Side-chain substitutions in a nanobody against a NUDIX hydrolase

The site on this Nocardiaceae NUDIX hydrolase posed a mixed chemical problem. Strands bearing aromatic side chains lay beside helices and loops rich in acids and arginines, so a binder had to cover nonpolar surface while accommodating charges of both signs.

Target sequence: MSPADRANSRRRQPRRRGSAGNAAKTTGAQRGEAERKPRMRTVRETSAGGLVVDGLDGPREKRCAALIGRTDRRGRLLWSLPKGHIEEGETAEQTAIREVQEETGIHGTVVAELGSIDYWFVTEGRRVHKTVHHYLMRCLGGELSDADVEVTKVAWVPLSELDSRLAYADERRLAEVANRLIDRMENGRQ

Starting nanobody: QLQLVESGGGLVQAGGSLRLSCTASGFTYDMGWFRQGPGKEREFVASITRDGSKTYYADSVKGRFTISRDNAKNTLYLQMNSLKSEDTAVYYCATAEVEGPDYGFIVRPSYWGKGTRVTVSS

Predicted starting complex, target first:
Amino acid sequence: MSPADRANSRRRQPRRRGSAGNAAKTTGAQRGEAERKPRMRTVRETSAGGLVVDGLDGPREKRCAALIGRTDRRGRLLWSLPKGHIEEGETAEQTAIREVQEETGIHGTVVAELGSIDYWFVTEGRRVHKTVHHYLMRCLGGELSDADVEVTKVAWVPLSELDSRLAYADERRLAEVANRLIDRMENGRQ
Amino acid sequence: QLQLVESGGGLVQAGGSLRLSCTASGFTYDMGWFRQGPGKEREFVASITRDGSKTYYADSVKGRFTISRDNAKNTLYLQMNSLKSEDTAVYYCATAEVEGPDYGFIVRPSYWGKGTRVTVSS
């Protein structure tokens, strides 16, 4: 889960207002009349991320993707795709490149869209509908780094292992889309 | 794969009540109900943590709807009282796949039921 999901609301720590928004997740005293209308709406947030692949143009068995690991409240390590909030003035593709670098240390470029994931984050007083645009990316360089305070681990994971390693079914389906797309790219070259 | 099957929908007069059920084919974490009215986007209705300790409700249903769950039966419930015409919708069960945060409920769309229709007539 990216900073945008938990802290994000906090801004970026460097600062300000990246995902640190933190959003005012203040559920503060919303006891007033302003909440009496049934039309209180879900807050929408948009993020972007990517499946960055080292060795994308090489042999299938050499292809690896960079994943991030975060600890859930019971201390289990949950592996997921890097992603984060789209900031003012950024496109979704630019965000994916930036967030992949920030969370994994890897520089990449976008090759294709993988699709989007929608999910809800609900707390007392707030409902957030998040949309995350994911891209297939080619690794251009960099070294894995877990310097991001909200990321516990980073790792290269063989593409063949994504289905067993990713914690979320929707991200596992995006990995399947990526595999099919890469296969088409290979077939189109031959 | 995990399957969620909703039941209990139907036609009911305004002011009436219905109880929806959702049975899961396997282990679930936090769960919730969503609904989609005619011509509208799917919206959150209610959610409950795995252990039942926390519940969350959309403002439009607070005081009228009650979410509950029976983990021994892998079943989620929604008791809907004082139904209004604006409650007409297809109601969907959803579950989280992983442990959620202490302060909220996260559901991702890959774990939705197919829905059960509720029609509230005047």
């Amino acid at each position: 889960m990216s900073p945008a999901d938990r802290a994000n609301s906090r801004r970026r720590q460097p600062r300000r207002r990246g995902s640190a928004g933190n959003a005012a997740k203040t559920t503060g005293a919303q006891r007033g009349e302003a909440e009496r209308k049934p039309r209180m709406r879900t807050v929408r947030e948009t993020s972007a991320g990517g499946l960055v692949v080292d060795g994308l143009d090489g042999p299938r068995e050499k292809r690896c993707a960079a994943l991030i690991g975060r600890t859930d409240r019971r201390g289990r390590l949950l592996w997921s795709l890097p992603k984060g909030h789209i900031e003012e003035g950024e496109t979704a593709e630019q965000t994916a490149i930036r967030e992949v670098q920030e969370e994994t240390g890897i520089h990449g470029t976008v090759v294709a869209e993988l699709g989007s994931i929608d999910y809800w984050f609900v707390t007392e007083g707030r409902r957030v509908h998040k949309t995350v645009h994911h891209y297939l990316m080619r690794c251009l360089g960099g070294e894995l780094s877990d310097a991001d305070v909200e990321v516990t681990k980073v790792a290269w994971v063989p593409l063949s292992e994504l289905d067993s390693r990713l914690a979320y079914a929707d991200e596992r389906r995006l990995a399947e889309v990526a595999n099919r797309l890469i296969d088409r790219m290979e077939n189109g070259r031959q | 794969q995990l399957q969620l099957v909703e039941s209990g929908g139907g036609l009911v007069q305004a002011g009436g009540s219905l109880r929806l059920s959702c049975t899961a084919s396997g282990f679930t974490y936090d769960m919730g109900w969503f609904r989609q009215g005619p011509g509208k986007e799917r919206e959150f209705v209610a959610s409950i943590t795995r252990d039942g300790s926390k519940t969350y409700y959309a403002d439009s249903v607070k005081g009228r709807f009650t979410i509950s769950r029976d983990n021994a039966k892998n079943t989620l419930y929604l008791q809907m009282n004082s139904l209004k015409s604006e409650d007409t919708a297809v109601y969907y069960c959803a579950t989280a796949e992983v442990e959620g945060p202490d302060y909220g409920f996260i559901v991702r769309p890959s774990y939705w039921g197919k829905g059960t229709r509720v029609t509230v007539s005047s």

All structures were predicted, and every binding outcome was computed from their interfaces rather than measured. Numbering is sequential along each chain and follows no antibody scheme. Each mutant was made from the best design so far, called the parent, and compared with it.

1. Applied to the starting nanobody, p.Tyr29Arg/p.Pro109Val yielded a looser predicted binder. In the parent, Pro109 lay against target Tyr119, while Tyr29 had no lasting contact. The mutant could not be placed reliably on the target. Losing proline's rigidity may have unsettled the binding loop, but the effects of the two substitutions could not be separated.

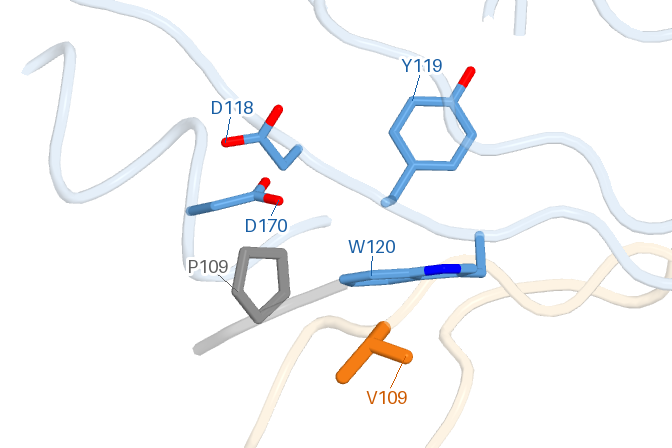
The p.Pro109Val substitution laid onto the parent's pose, with the old side chain gray, the new one orange and target Asp118, Tyr119, Trp120 and Asp170 blue. In every panel, a dashed line is a polar contact in that particular model; the text follows the consensus of the predictions, so the two can differ.

2. As a result of p.Glu99Asp/p.Gly104Pro, predicted affinity decreased. Binder Glu99 had formed salt bridges with target Arg73 and Arg74, and binder Gly104 had no consistent partner. Aspartate has a shorter reach than glutamate, and proline forbids backbone shapes open to glycine. Either might have mattered, but the mutant's pose was too uncertain to tell.

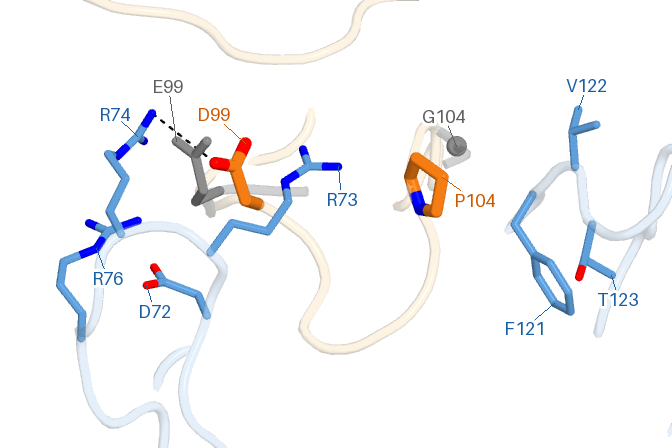
The p.Glu99Asp/p.Gly104Pro substitutions, with target residues including Arg73, Arg74 and Phe121.

3. In silico, the affinity of p.Ala96Thr/p.Val107Ile declined relative to the parent. Binder Val107 had rested on target Trp120 and shared a backbone hydrogen bond with it, whereas binder Ala96 made no steady contact. Both substitutions added bulk, but without a dependable pose the cause remained open.

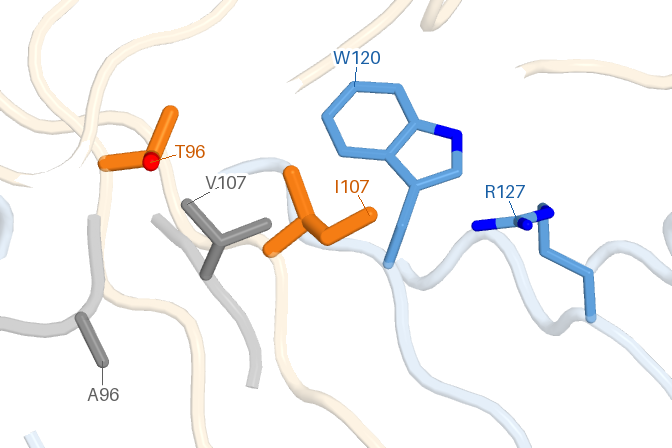
The p.Ala96Thr/p.Val107Ile substitutions, with target Trp120 and Arg127.

4. For p.Arg108Met, the computed verdict was an impaired binder. Arg108 had packed against target Tyr119, Tyr168 and Asp170 and formed salt bridges with Asp170 and Glu171. No trustworthy pose emerged for the mutant. Methionine keeps a long, flexible chain but lacks the charged guanidinium group, which suggested that nonpolar packing alone did not satisfy this acidic patch.

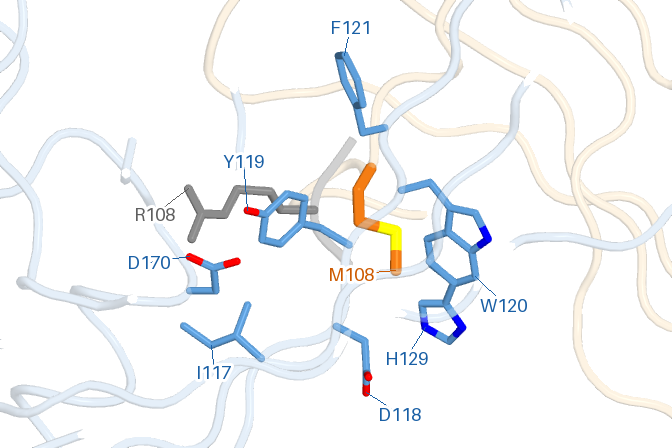
The p.Arg108Met substitution laid onto the parent's pose, with target residues including Asp118, Tyr119 and Asp170.

5. With p.Tyr103Asp, modelled binding came out stronger than for the parent. The tyrosine had lain against target Phe121 and Thr123, whereas the aspartate only grazed Thr123. The pose shifted: binder Glu43 replaced Asp59 as the salt-bridge partner of target Arg127, binder Ser110 gained a hydrogen bond to the backbone of target Asp170, and binder Val107 lost its packing on target Trp120. The benefit may have come from this resettling, since local contacts did not explain it. This mutant became the parent.

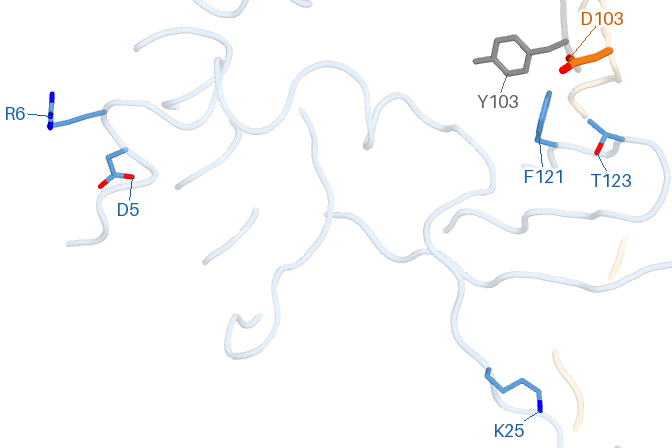
The p.Tyr103Asp substitution, with target residues including Arg6, Phe121 and Thr123.

6. The pair p.Phe105Ser/p.Arg108Thr greatly weakened predicted binding. Binder Phe105 had held target Val122 through packing and a backbone hydrogen bond, while binder Arg108 had engaged target Tyr119, Tyr168 and Asp170. Two small polar side chains probably could not cover the same surface, although the mutant had no reliable pose and neither substitution could be blamed alone.

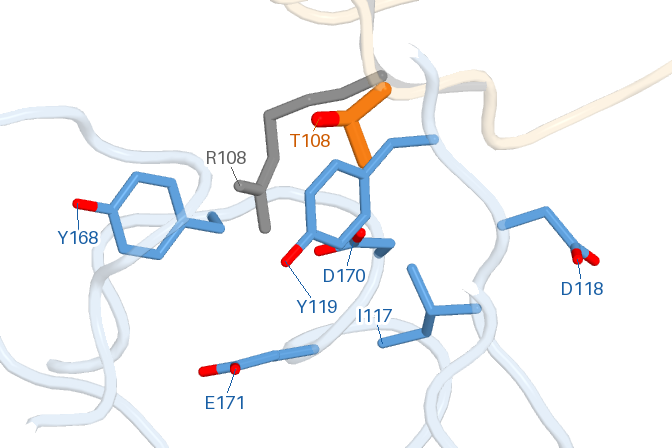
The p.Arg108Thr substitution, with target residues including Tyr119, Tyr168 and Asp170.

7. Introducing p.Val107Leu yielded a binder predicted to be looser. Leucine kept the backbone hydrogen bond with target Trp120, but the pose moved. The binder gained contacts with target Val122 and Ala169 and lost the salt bridge from its Glu43 to target Arg127. Valine, compact and branched near the backbone, may have suited this strand-like pairing better.

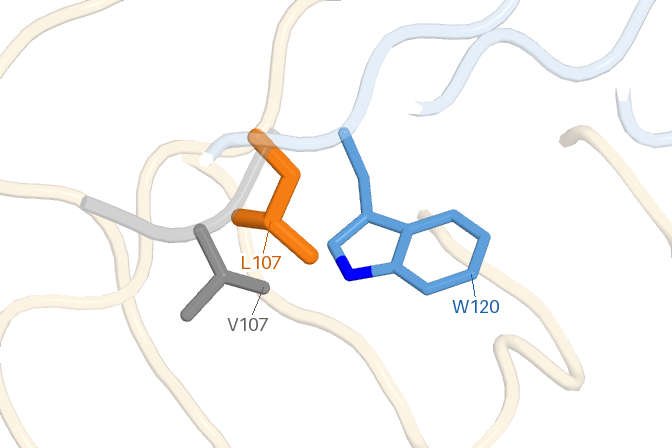
The p.Val107Leu substitution, with target Trp120.

8. Following p.Pro101Glu, computed affinity increased. Proline had only brushed target Arg73, whereas glutamate formed a salt bridge with target Arg74, a plausible gain beside so basic a loop. As the pose shifted, binder Glu97 also picked up packing and a hydrogen bond with target Ala169, plus a salt bridge with Arg172. The substitution was carried forward.

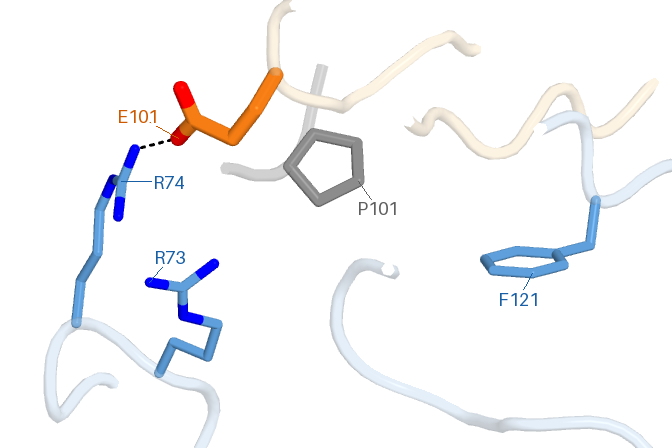
The p.Pro101Glu substitution, with target Arg73, Arg74 and Phe121.

9. The modelled affinity of p.Ser110Phe improved over the parent. Phenylalanine gave up serine's hydrogen bond to the backbone of target Asp170, but kept the packing on target Ala169 and Asp170 and the bond from its own backbone to target Arg173. The larger ring may have covered this helix more fully. The pose also adjusted, with binder Glu99 exchanging target Arg76 for Arg6 and binder Arg108 reaching target Met1. This mutant became the parent.

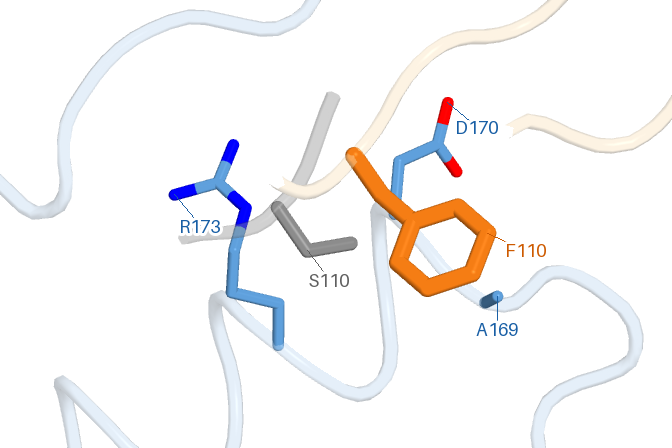
The p.Ser110Phe substitution, with target Ala169, Asp170 and Arg173.

10. The p.Gly100Asp mutant was predicted to be an equivalent binder. Neither glycine nor aspartate touched the target consistently here, which probably explained the tolerance. Nearby, binder Asp102 gained a salt bridge with target Arg73, while binder Glu99 lost one with target Arg6. The parent was retained.

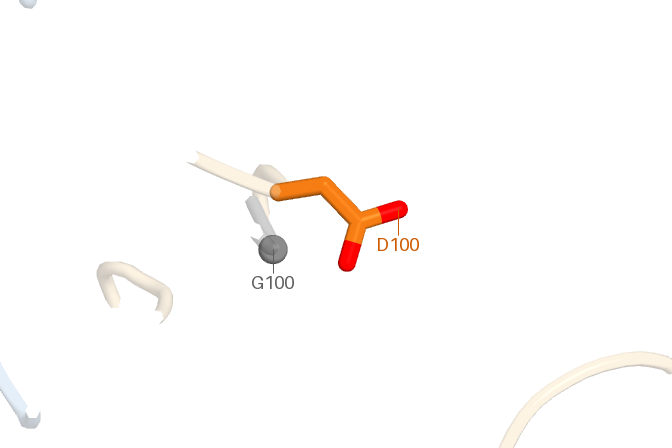
The p.Gly100Asp substitution, with no target residue near enough to be drawn.

11. With p.Asp103Ile/p.Arg108His, predicted binding came out far weaker than for the parent. Binder Asp103 had shared a backbone hydrogen bond with target Glu124, but in the mutant's different pose isoleucine merely skimmed target Val122. Histidine kept only the packing on target Tyr168, losing arginine's contacts with Met1 and Tyr119 and its salt bridges to Asp5 and Asp170. A shorter, mostly neutral side chain seemed a poor match for those acids, though its share of the loss was not isolated.

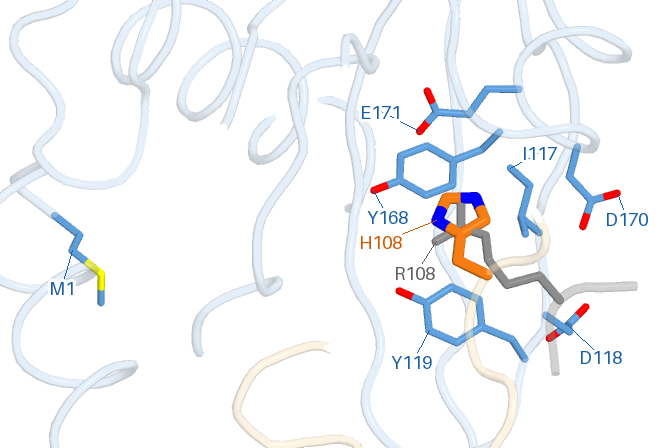
The p.Arg108His substitution, with target residues including Tyr119, Tyr168 and Asp170.

12. The p.Ile106Leu substitution sharply weakened modelled binding. Leucine still met target Phe121, as isoleucine had, and also touched Tyr119. However, the pose shifted, parting binder Phe34 from target Trp120 and binder Glu41 from target Arg44, and bringing binder Arg108 near the like charge of target Lys83. New salt bridges to target Arg74 and Glu171 apparently did not compensate. Moving one branch point seemed enough to disturb distant contacts.

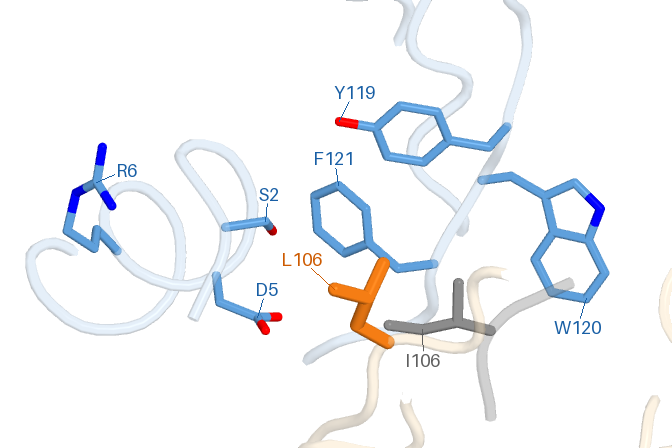
The p.Ile106Leu substitution, with target residues including Tyr119, Trp120 and Phe121.

13. As a result of p.Ile106Asn, expected affinity fell steeply. Asparagine also lay against target Phe121, but the nanobody adopted a different pose. Together with the leucine mutant, this suggested that the position needed isoleucine's particular nonpolar shape, and that simply reaching the ring was insufficient.

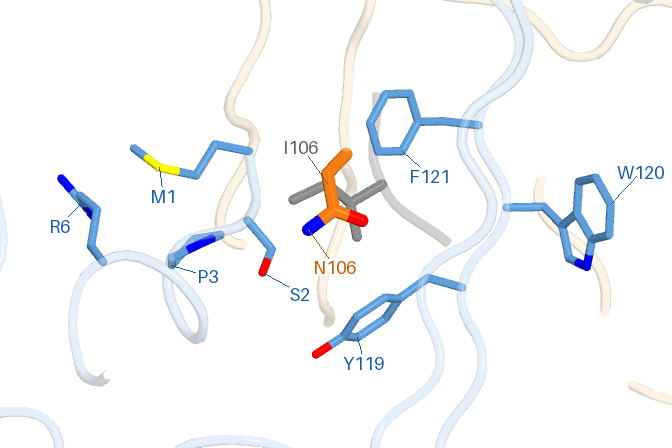
The p.Ile106Asn substitution, with target residues including Met1, Tyr119 and Phe121.

14. In silico, the affinity of p.Glu101Tyr/p.Tyr111Asn improved over the parent. Binder Glu101 had by then been forming salt bridges with target Arg6 and Arg73, and tyrosine instead packed against Arg73. Binder Tyr111 had leaned on target Arg173, which asparagine scarcely reached. The pose shifted, and binder Glu99 lost its bridge to target Arg6. Aromatic rings can pack favorably against arginine, but the contacts did not clearly explain the gain, and neither substitution could take sole credit. Both were carried forward.

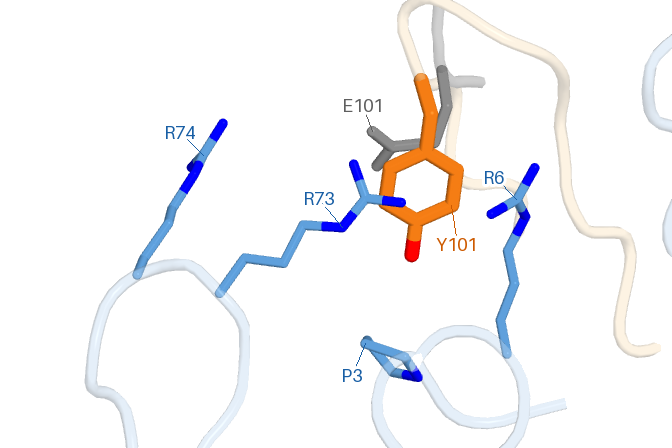
The p.Glu101Tyr substitution, with target Pro3, Arg6, Arg73 and Arg74.

15. For p.Pro109Lys, the computed verdict was a severely impaired binder. Proline had sat against target Trp120, and the mutant could not be positioned with confidence. Flexible, charged lysine plausibly removed both a compact packing surface and a backbone constraint, a reading consistent with the earlier mutant that carried valine here.

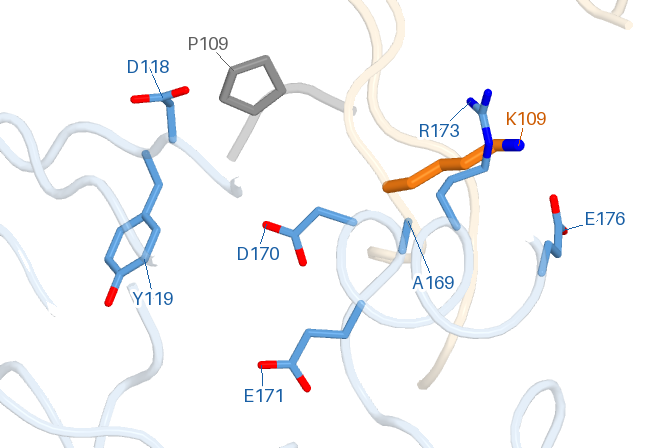
The p.Pro109Lys substitution laid onto the parent's pose, with target residues including Tyr119, Asp170 and Glu171.

The best design was mutant 14, which differed from the start by p.Pro101Tyr/p.Tyr103Asp/p.Ser110Phe/p.Tyr111Asn. Its predicted binding ranked far above that of the starting nanobody, and its interface was modelled with confidence.

Final sequence: QLQLVESGGGLVQAGGSLRLSCTASGFTYDMGWFRQGPGKEREFVASITRDGSKTYYADSVKGRFTISRDNAKNTLYLQMNSLKSEDTAVYYCATAEVEGYDDGFIVRPFNWGKGTRVTVSS

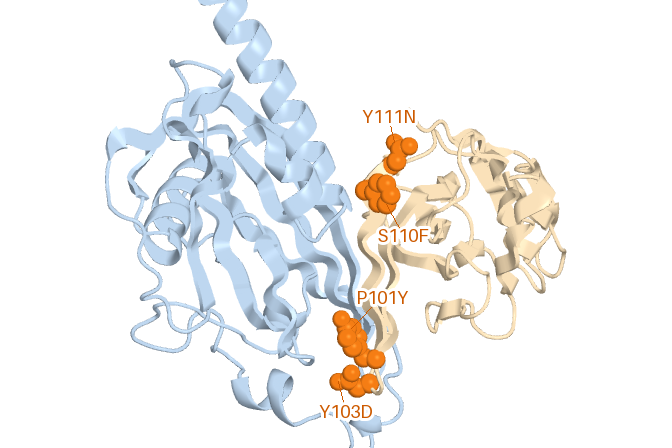
The whole final complex, with the target pale blue, the binder pale orange and the side chains that differ from the start as orange spheres.

Overall, the predictions favored a binder whose residues 105 to 109 ran along the target's aromatic strand. Binder Phe105 and Val107 paired with the backbone of target Val122 and Trp120, binder Ile106 fitted against target Phe121, and binder Pro109 joined Phe34, Phe44 and Trp112 around target Trp120. Position 108 called for a long, positive side chain, with arginine reaching target Tyr119, Tyr168 and Asp170 at once.

Around this core, the best model paired binder Glu41 and Glu97 with target Arg44 and Arg172. The predictions also favored phenylalanine at binder position 110 against the target helix, aspartate over tyrosine at 103, and a partner for the target's arginines at 101, either glutamate or, alongside Asn111, tyrosine. They argued against shortening or neutralizing binder Arg108, replacing Pro109, or treating leucine as interchangeable with Ile106 or Val107.